# Side-chain swaps in a nanobody against a Liberibacter nuclease family protein

The target is a PD-(D/E)XK nuclease family protein from Liberibacter, possibly a single domain of it.

Target sequence: MFYKKHILVSGRIDQISISQKNIFIFEYKTHHHVPEEIECIPSSHIAQLSIYEKILKDSYPDKSLTCLLIYVSQPKIFIIPQDKLNKAFAEIETTIS

Starting nanobody: QVQLQESGGGLVQAGGSLRLSCAASGSDLSNSIMGWYRQAPGKEREFVATIDFGRYTNYADSVKGRFTISRDNAKNTVYLQMNSLKPEDTAVYYCAVLDFRPGTPPSDYTYWGQGTQVTVSS

Here is the predicted structure of the unmutated complex.
Amino acid sequence: MFYKKHILVSGRIDQISISQKNIFIFEYKTHHHVPEEIECIPSSHIAQLSIYEKILKDSYPDKSLTCLLIYVSQPKIFIIPQDKLNKAFAEIETTIS
Amino acid sequence: QVQLQESGGGLVQAGGSLRLSCAASGSDLSNSIMGWYRQAPGKEREFVATIDFGRYTNYADSVKGRFTISRDNAKNTVYLQMNSLKPEDTAVYYCAVLDFRPGTPPSDYTYWGQGTQVTVSS
């Protein structure tokens, strides 16, 4: 469990892989319709990745972070770009405030 | 580069059990997600189970509680224990490996085996 300044966030460590230079953050979707393109991915599907990315970026500023969203049913894998991570995180902050 | 070989399929009576194996060669799979998919005649391939490198598992609702996925990293092998088999479990079962390497194009993340037939008679 790890803590932000004004928000306590609990996460699952088995969704994160850390090496000397890289961090991979994974989110599995098991019961969802699989988007055809990255632009079709709902921000709600990226929400947990966006939180983990923010926390880990602060803790490991010298490592490269890669966020993967995995729809197991096909399978289909998306690497989530920074702009979509930023948008999803901003939507979370708006909901909290 | 990655080669996958399934074994353990066959004919079994309803209520019976089978254990599938998938041996991988050609790469270190310790950081990979391994899984099982199946395809019945005239149907699309469907998800059965996955297991990641931290041994976190996902199951399709239709097999949950009856099937168990496991892995042996020393042998580069993934297993599917199938209990309480039903006629609707009849399908070709495919092993899959999702291998996430930095610099690998997204289209090259998934490797497939040749499949093994499971037939469940009533």

The starting design lies across the target's strands and neighboring loops. Its CDR3 covers a hydrophobic patch, with Leu98 on target Pro75 and Ile77, Phe100 on Phe26 and Leu68, and Pro102 on Phe24. Binder Ile33, Asp52 and Tyr56 gather around target Tyr28, while framework Tyr37, Phe47 and Trp112 meet the loop spanning target Val72 to Pro75.

All structures and binding changes here are computed predictions, not experimental observations. Numbering is sequential along each chain. Swaps are always in the nanobody, and each design is built on and compared with the incumbent, the best so far.

## Asn58→Asp/Phe100→Trp

Asn58 in CDR2 touches target Thr30, and Phe100 rests on Phe26 and Leu68. The design ranks worse and has no reliable modelled placement. The added charge or the larger ring could be responsible.

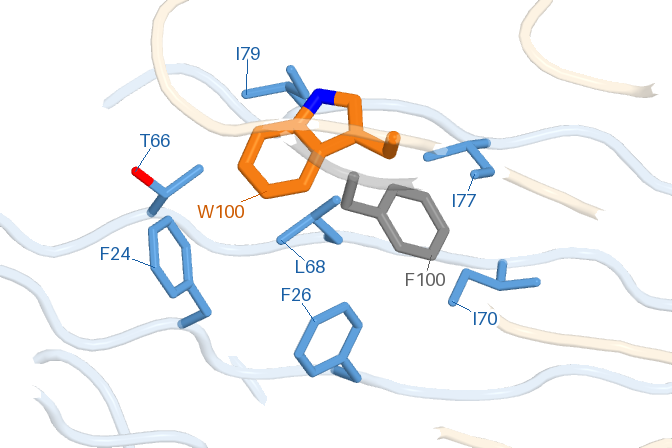
Phe100→Trp near target Phe26 and Leu68, with the old side chain gray, the new one orange and target residues blue. Each close-up shows one of several predicted models, with close polar atoms joined by dashes; some don't hold up in repeat predictions, and the text doesn't count them.

## Leu98→Trp/Pro102→Gly

Leu98 lies against target Pro75 and Ile77, and Pro102 against Phe24. This pair comes out behind in the prediction. Tryptophan reaches only the same partners, glycine gives up Phe24, and contacts with target Thr30 and His31 disappear. Losing proline may also loosen CDR3.

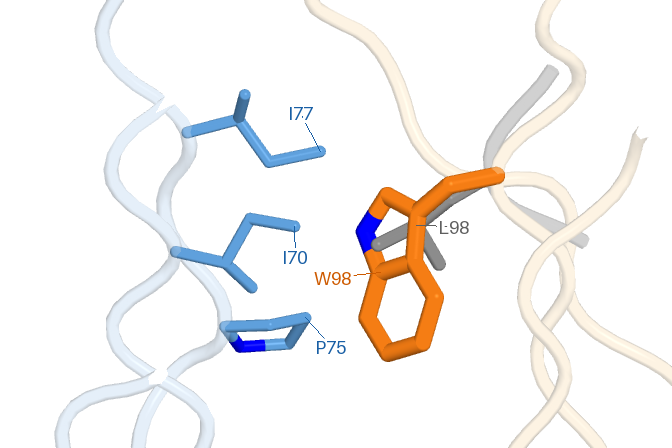
Leu98→Trp beside target Ile70, Pro75 and Ile77.

## Phe100→Gln/Tyr109→Leu

Phe100 covers target Phe26 and Leu68, whereas Tyr109, also in CDR3, has no lasting partner. The swaps are expected to reduce affinity. Leu109 finds target Ile77, but Gln100 disengages and the hydrogen bond to target His31 goes. A polar amide probably suits this oily patch poorly.

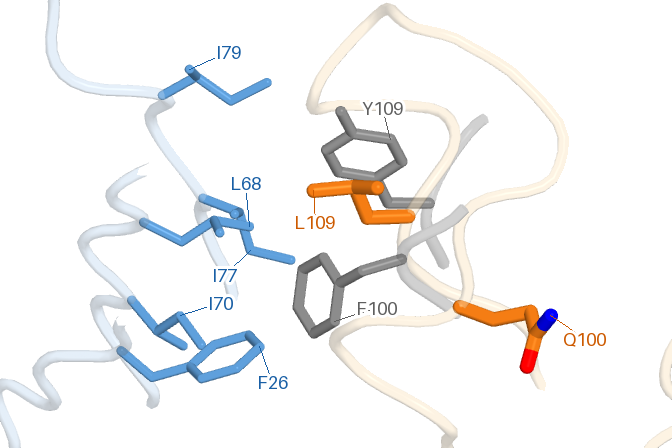
Phe100→Gln/Tyr109→Leu with target Phe26, Leu68 and Ile77.

## Leu98→Trp/Gly103→Ala

Leu98 contacts target Pro75 and Ile77, while CDR3's Gly103 stays clear of the target. The result ranks worse. Trp98 again adds no partners, and Ala103 makes none. Both tryptophan designs lose, hinting that extra bulk at 98 is unhelpful, though neither isolates it.

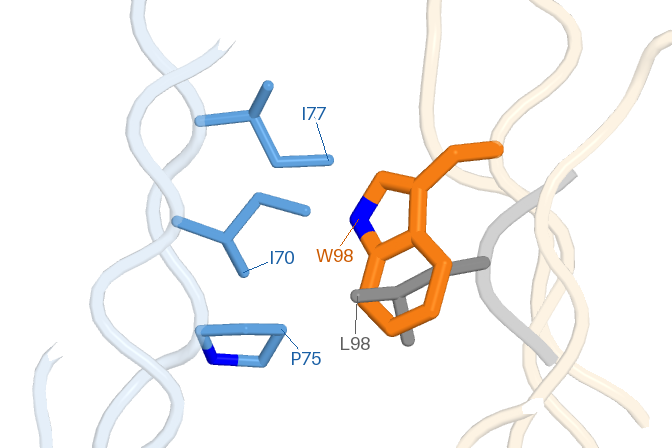
Leu98→Trp among target Ile70, Pro75 and Ile77.

## Gly54→Val/Ser107→Glu

Neither Gly54 in CDR2 nor Ser107 in CDR3 holds a persistent contact. The design comes out ahead in the prediction and becomes the incumbent, carrying both swaps forward. The new side chains also stay off the target, although binder Phe53 gains target Ile16. An effect on loop shape is possible, but the contacts do not explain the gain.

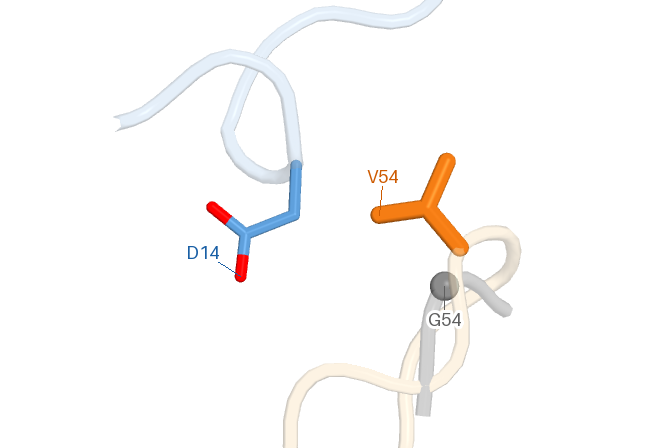
Gly54→Val with target Asp14.

## Ile33→Tyr/Leu98→Val

Ile33 in CDR1 leans on target Tyr28, and Leu98 spans Pro75 and Ile77. Predicted affinity falls sharply. Tyr33 keeps Tyr28, but the shorter Val98 misses Pro75. Binder Tyr56 also loses Tyr28, and Phe100 loses Ile70, a partner in the incumbent. Crowding at one position and underfilling at the other are both plausible.

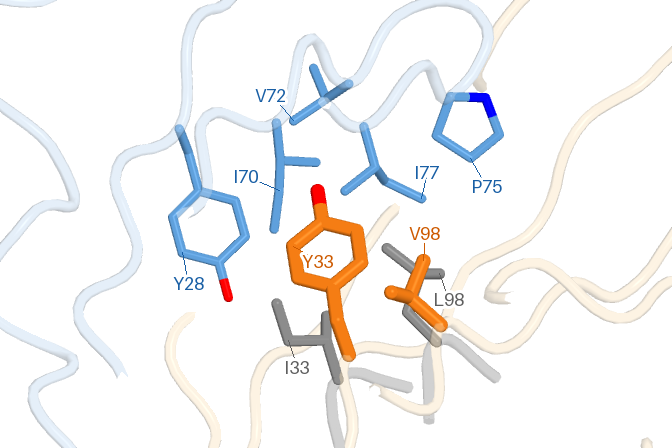
Ile33→Tyr/Leu98→Val with target Tyr28, Pro75 and Ile77.

## Asn31→Ile/Asn58→Asp

Asn31 in CDR1 hydrogen-bonds to target Ser17, and Asn58 now only grazes Tyr28 and Thr30. The design ranks far worse, with no dependable docking arrangement. Isoleucine's side chain cannot form that hydrogen bond, but Asp58 may contribute too.

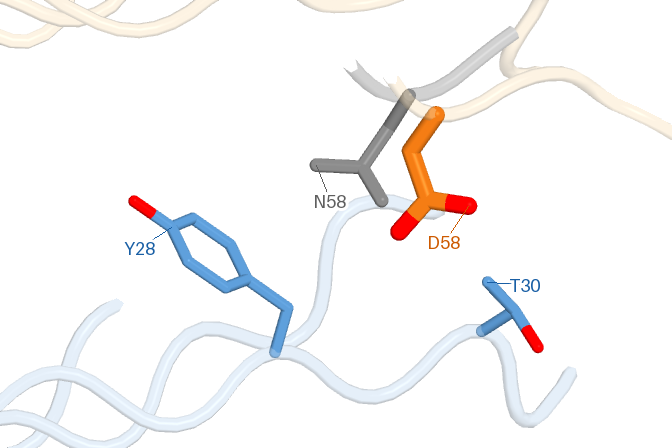
Asn58→Asp near target Tyr28 and Thr30.

## Asn58→Tyr/Pro106→Leu

Asn58 brushes target Tyr28 and Thr30, while Pro106 in CDR3 sits on Ile77 and Ile79. This combination comes out far behind in the prediction. Its placement is too uncertain to read contacts from, though both larger side chains could be hard to accommodate.

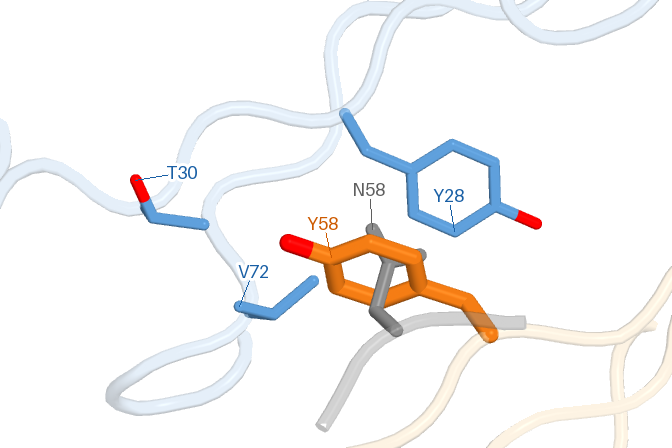
Asn58→Tyr with target Tyr28, Thr30 and Val72.

## Tyr56→His/Pro106→Trp

Tyr56 in CDR2 meets target Asp14 and Tyr28, and Pro106 meets Ile77 and Ile79. A reduction in affinity is expected. The nanobody repositions, with His56 retaining only Tyr28 and Trp106 just skimming Phe78. The large indole apparently cannot take proline's place against the strand.

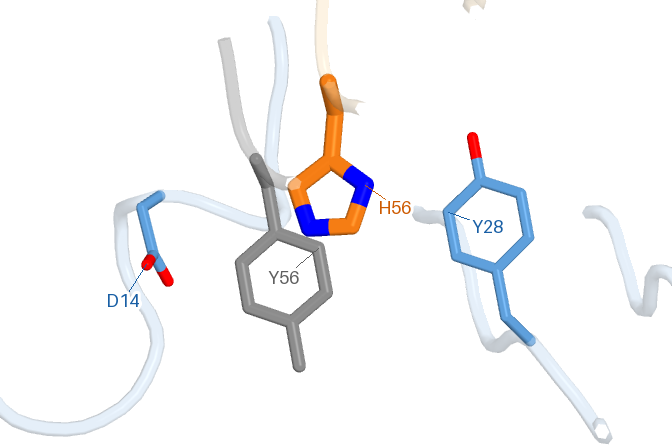
Tyr56→His beside target Asp14 and Tyr28.

## Val54→Ala/Tyr56→Phe

Val54 has no stable partner, and Tyr56 lies against target Asp14 and Tyr28. The design ranks about level, so the incumbent stays. Ala54 remains unengaged, while Phe56 keeps Tyr28 and touches Arg12 instead of Asp14. This suggests that tyrosine's hydroxyl and valine's extra bulk are dispensable.

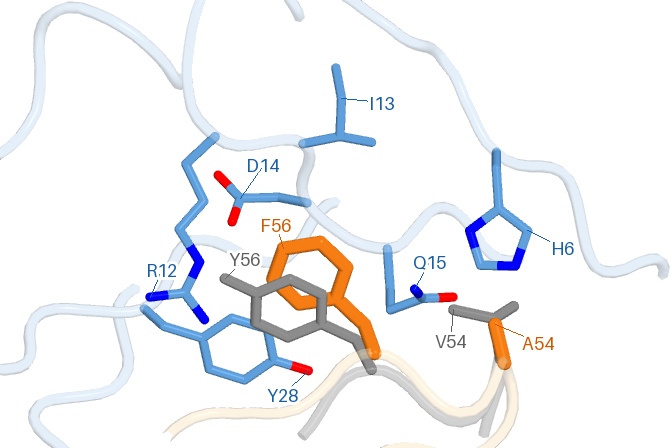
Val54→Ala/Tyr56→Phe with target Arg12, Asp14 and Tyr28.

## Tyr56→Arg/Pro106→Gly

Tyr56 contacts target Asp14 and Tyr28, and Pro106 rests on Ile77 and Ile79. The pair comes out behind in the prediction. In an altered orientation, Arg56 touches Gln15 and Tyr28 and hydrogen-bonds to the Asp14 backbone, but approaches target Arg12, which may repel it. Gly106 finds no lasting partner here.

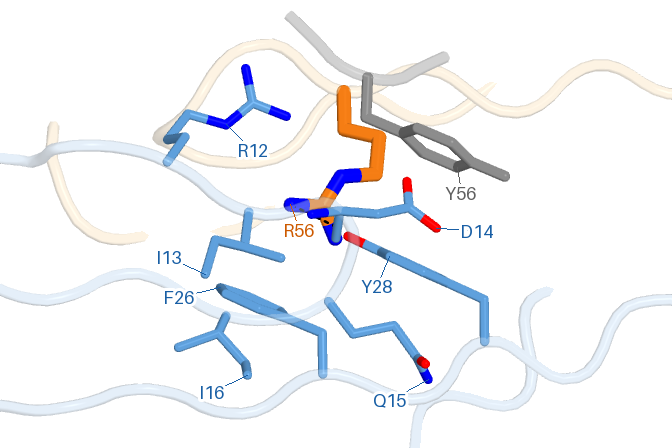
Tyr56→Arg near target Arg12, Asp14, Gln15 and Tyr28.

## Asp52→Leu/Tyr56→Met

Asp52 in CDR2 hydrogen-bonds to target Tyr28, which Tyr56 touches along with Asp14. The design ranks worse. The binder settles differently, placing Leu52 on Phe26 and Met56 on Gln15, Ile16 and Phe26. Both abandon Tyr28, and the new packing seems a poor trade for the hydrogen bond and ring contact.

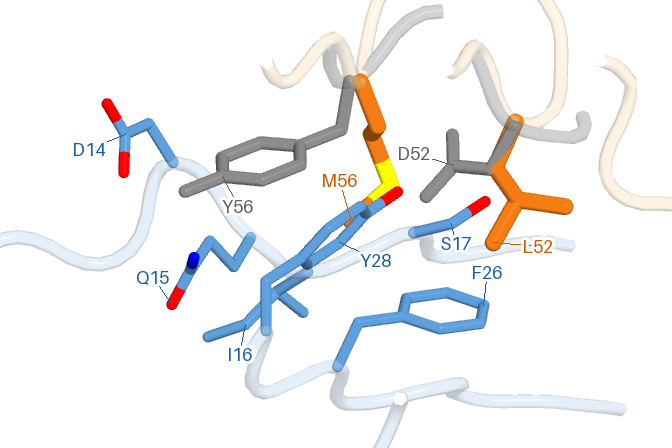
Asp52→Leu/Tyr56→Met near target Phe26 and Tyr28, with the old binder overlaid on the new pose.

## Leu98→Ser/Phe100→Ile

Leu98 covers target Pro75 and Ile77, and Phe100 covers Phe26, Leu68 and Ile70. These swaps are expected to reduce affinity greatly. Ser98 keeps only Ile77 and Ile100 only Leu68, so the smaller side chains probably leave the hydrophobic patch underfilled.

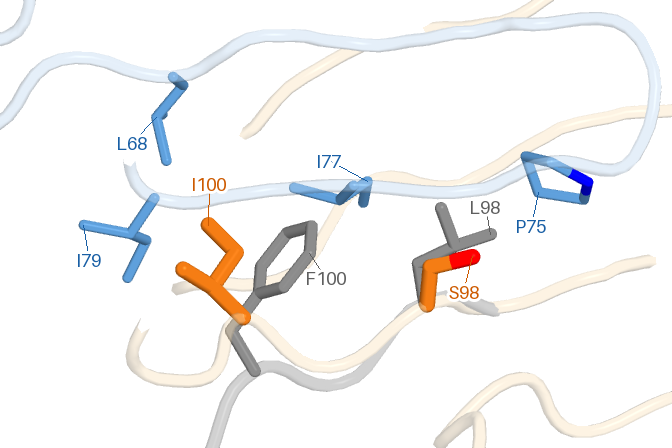
Leu98→Ser/Phe100→Ile with target Leu68, Pro75 and Ile77, the old binder overlaid on the new pose.

## Tyr56→Pro/Phe100→Met

Tyr56 sits by target Asp14 and Tyr28, and Phe100 by Phe26, Leu68 and Ile70. The design ranks far worse, and no convincing complex emerges. Two aromatic contacts are removed at once, and proline may also distort CDR2.

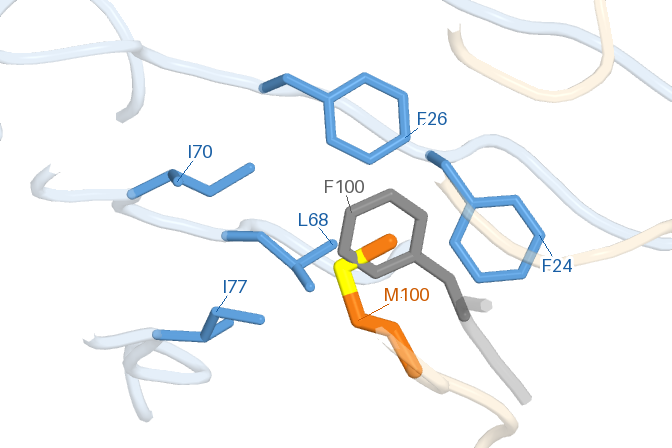
Phe100→Met among target Phe26, Leu68 and Ile70.

## Asn58→Ile/Phe100→Ser

Asn58 lightly touches target Tyr28 and Thr30, while Phe100 nestles against Phe26, Leu68 and Ile70. The result lands far behind in the prediction. Ile58 engages Tyr28, but Ser100 only grazes Leu68, Ile77 and Ile79, and binder Pro102 leaves Phe24. Lost hydrophobic coverage is the likely cost.

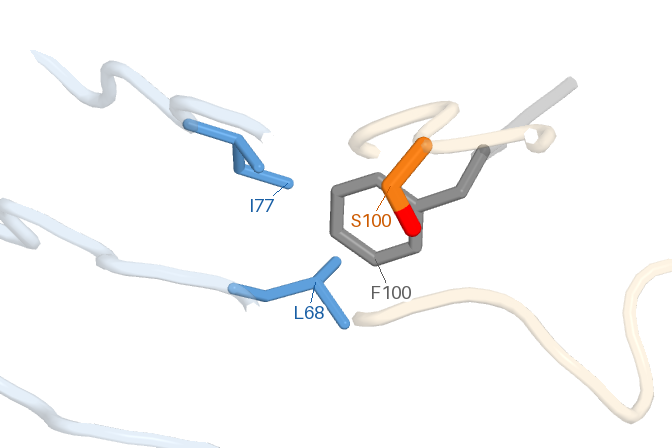
Phe100→Ser near target Leu68 and Ile77, with the old binder overlaid on the new pose.

## Val54→Pro/Phe100→Leu

Val54 stays off the target, and Phe100 contacts Phe26, Leu68 and Ile70. A large drop in affinity is predicted, with no trustworthy binding position. Leucine may be an inadequate substitute for the flat ring, or proline may strain CDR2.

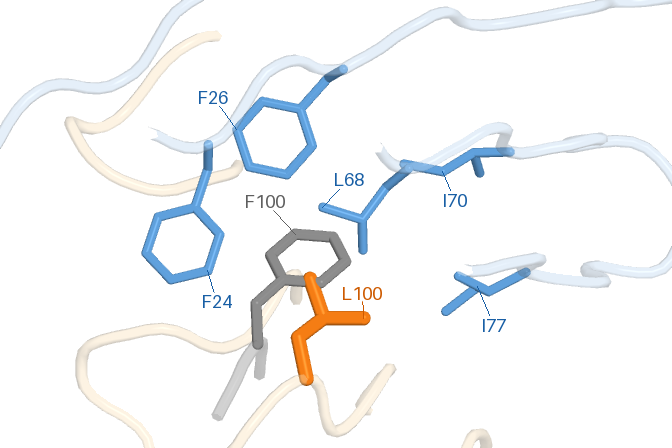
Phe100→Leu with target Phe26, Leu68 and Ile70.

## Pro106→Gly/Asp108→Gly

Pro106 lies on target Ile77 and Ile79, while nearby Asp108 has no regular partner. The design is expected to enhance affinity, and both swaps enter the new incumbent. As the nanobody reseats, Gly106 forms a backbone-to-backbone hydrogen bond with Ile79, and Gly108 another with Ile77. Binder Ile33 moves from Tyr28 to Ile70, and Phe53 trades Ile16 and Ser17 for Phe24.

Glycine is flexible and, unlike proline, has a backbone NH, so the pair plausibly lets CDR3 align with the target strand. Gly106 made no such bond in the Arg56 design, so it may need Gly108 or a suitable residue at 56.

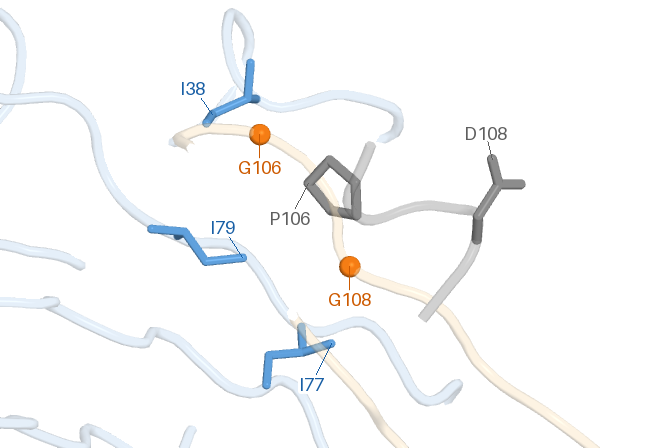
Pro106→Gly/Asp108→Gly beside target Ile77 and Ile79, with the old binder overlaid on the new pose.

## Asn58→Asp/Pro105→Gly

Asn58 now rests on target Tyr28, and Pro105 in CDR3 on Pro81. The design ranks far worse. Asp58 disengages, Gly105 only brushes Ile79 and Pro81, and binder Gly103 loses its backbone hydrogen bond to target Thr66. Proline may brace this stretch, although Asp58 also accompanied two earlier losses.

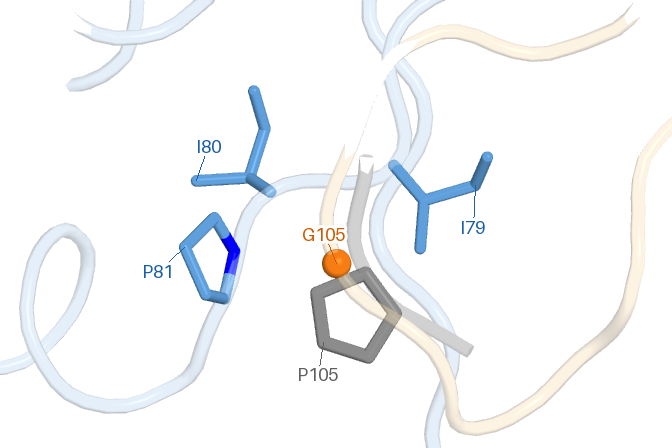
Pro105→Gly near target Ile79 and Pro81.

## The best design and what the target wants

The overall best carries Gly54→Val/Pro106→Gly/Ser107→Glu/Asp108→Gly. It ranks far better than the start, with moderate confidence in its predicted interface.

Final nanobody: QVQLQESGGGLVQAGGSLRLSCAASGSDLSNSIMGWYRQAPGKEREFVATIDFVRYTNYADSVKGRFTISRDNAKNTVYLQMNSLKPEDTAVYYCAVLDFRPGTPGEGYTYWGQGTQVTVSS

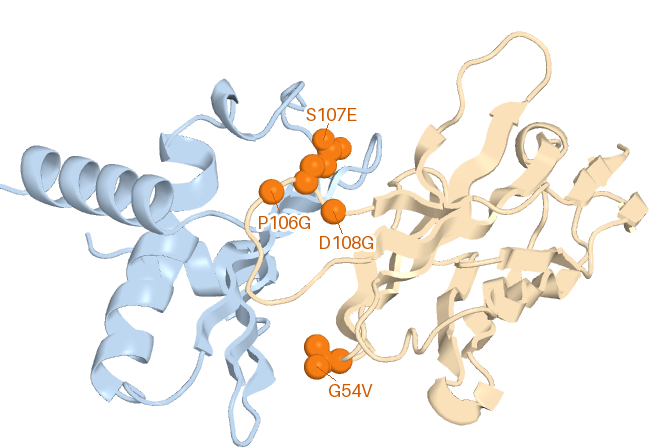
The final complex, with the target pale blue, the binder pale orange and side chains that differ from the start as orange spheres.

The predictions favor a CDR3 that covers the hydrophobic strands and pairs with their backbone. Binder Phe100 ends up against target Phe24, Leu68, Ile77 and Ile79, and Leu98 against Pro75 and Ile77. Every design replacing either loses, though always alongside a second swap. Glycines at 106 and 108 suit bonding to target Ile79 and Ile77, with Glu107 between them touching Lys76 and Phe78. Prolines at 102 and 105 cover target Phe24 and Pro81.

Around target Tyr28, the predictions favor hydrogen-bonding Asp52, neutral Asn58 and tyrosine or phenylalanine at 56. Binder Ile33 and Phe53 extend the hydrophobic coverage, while framework Tyr37, Phe47 and Trp112 hold the target's Val72 to Pro75 loop. The modelled results argue against resizing 98 or 100, making either polar, adding bulk at 106, placing aspartate at 58, introducing proline at 54 or 56, or bringing positive charge near target Arg12.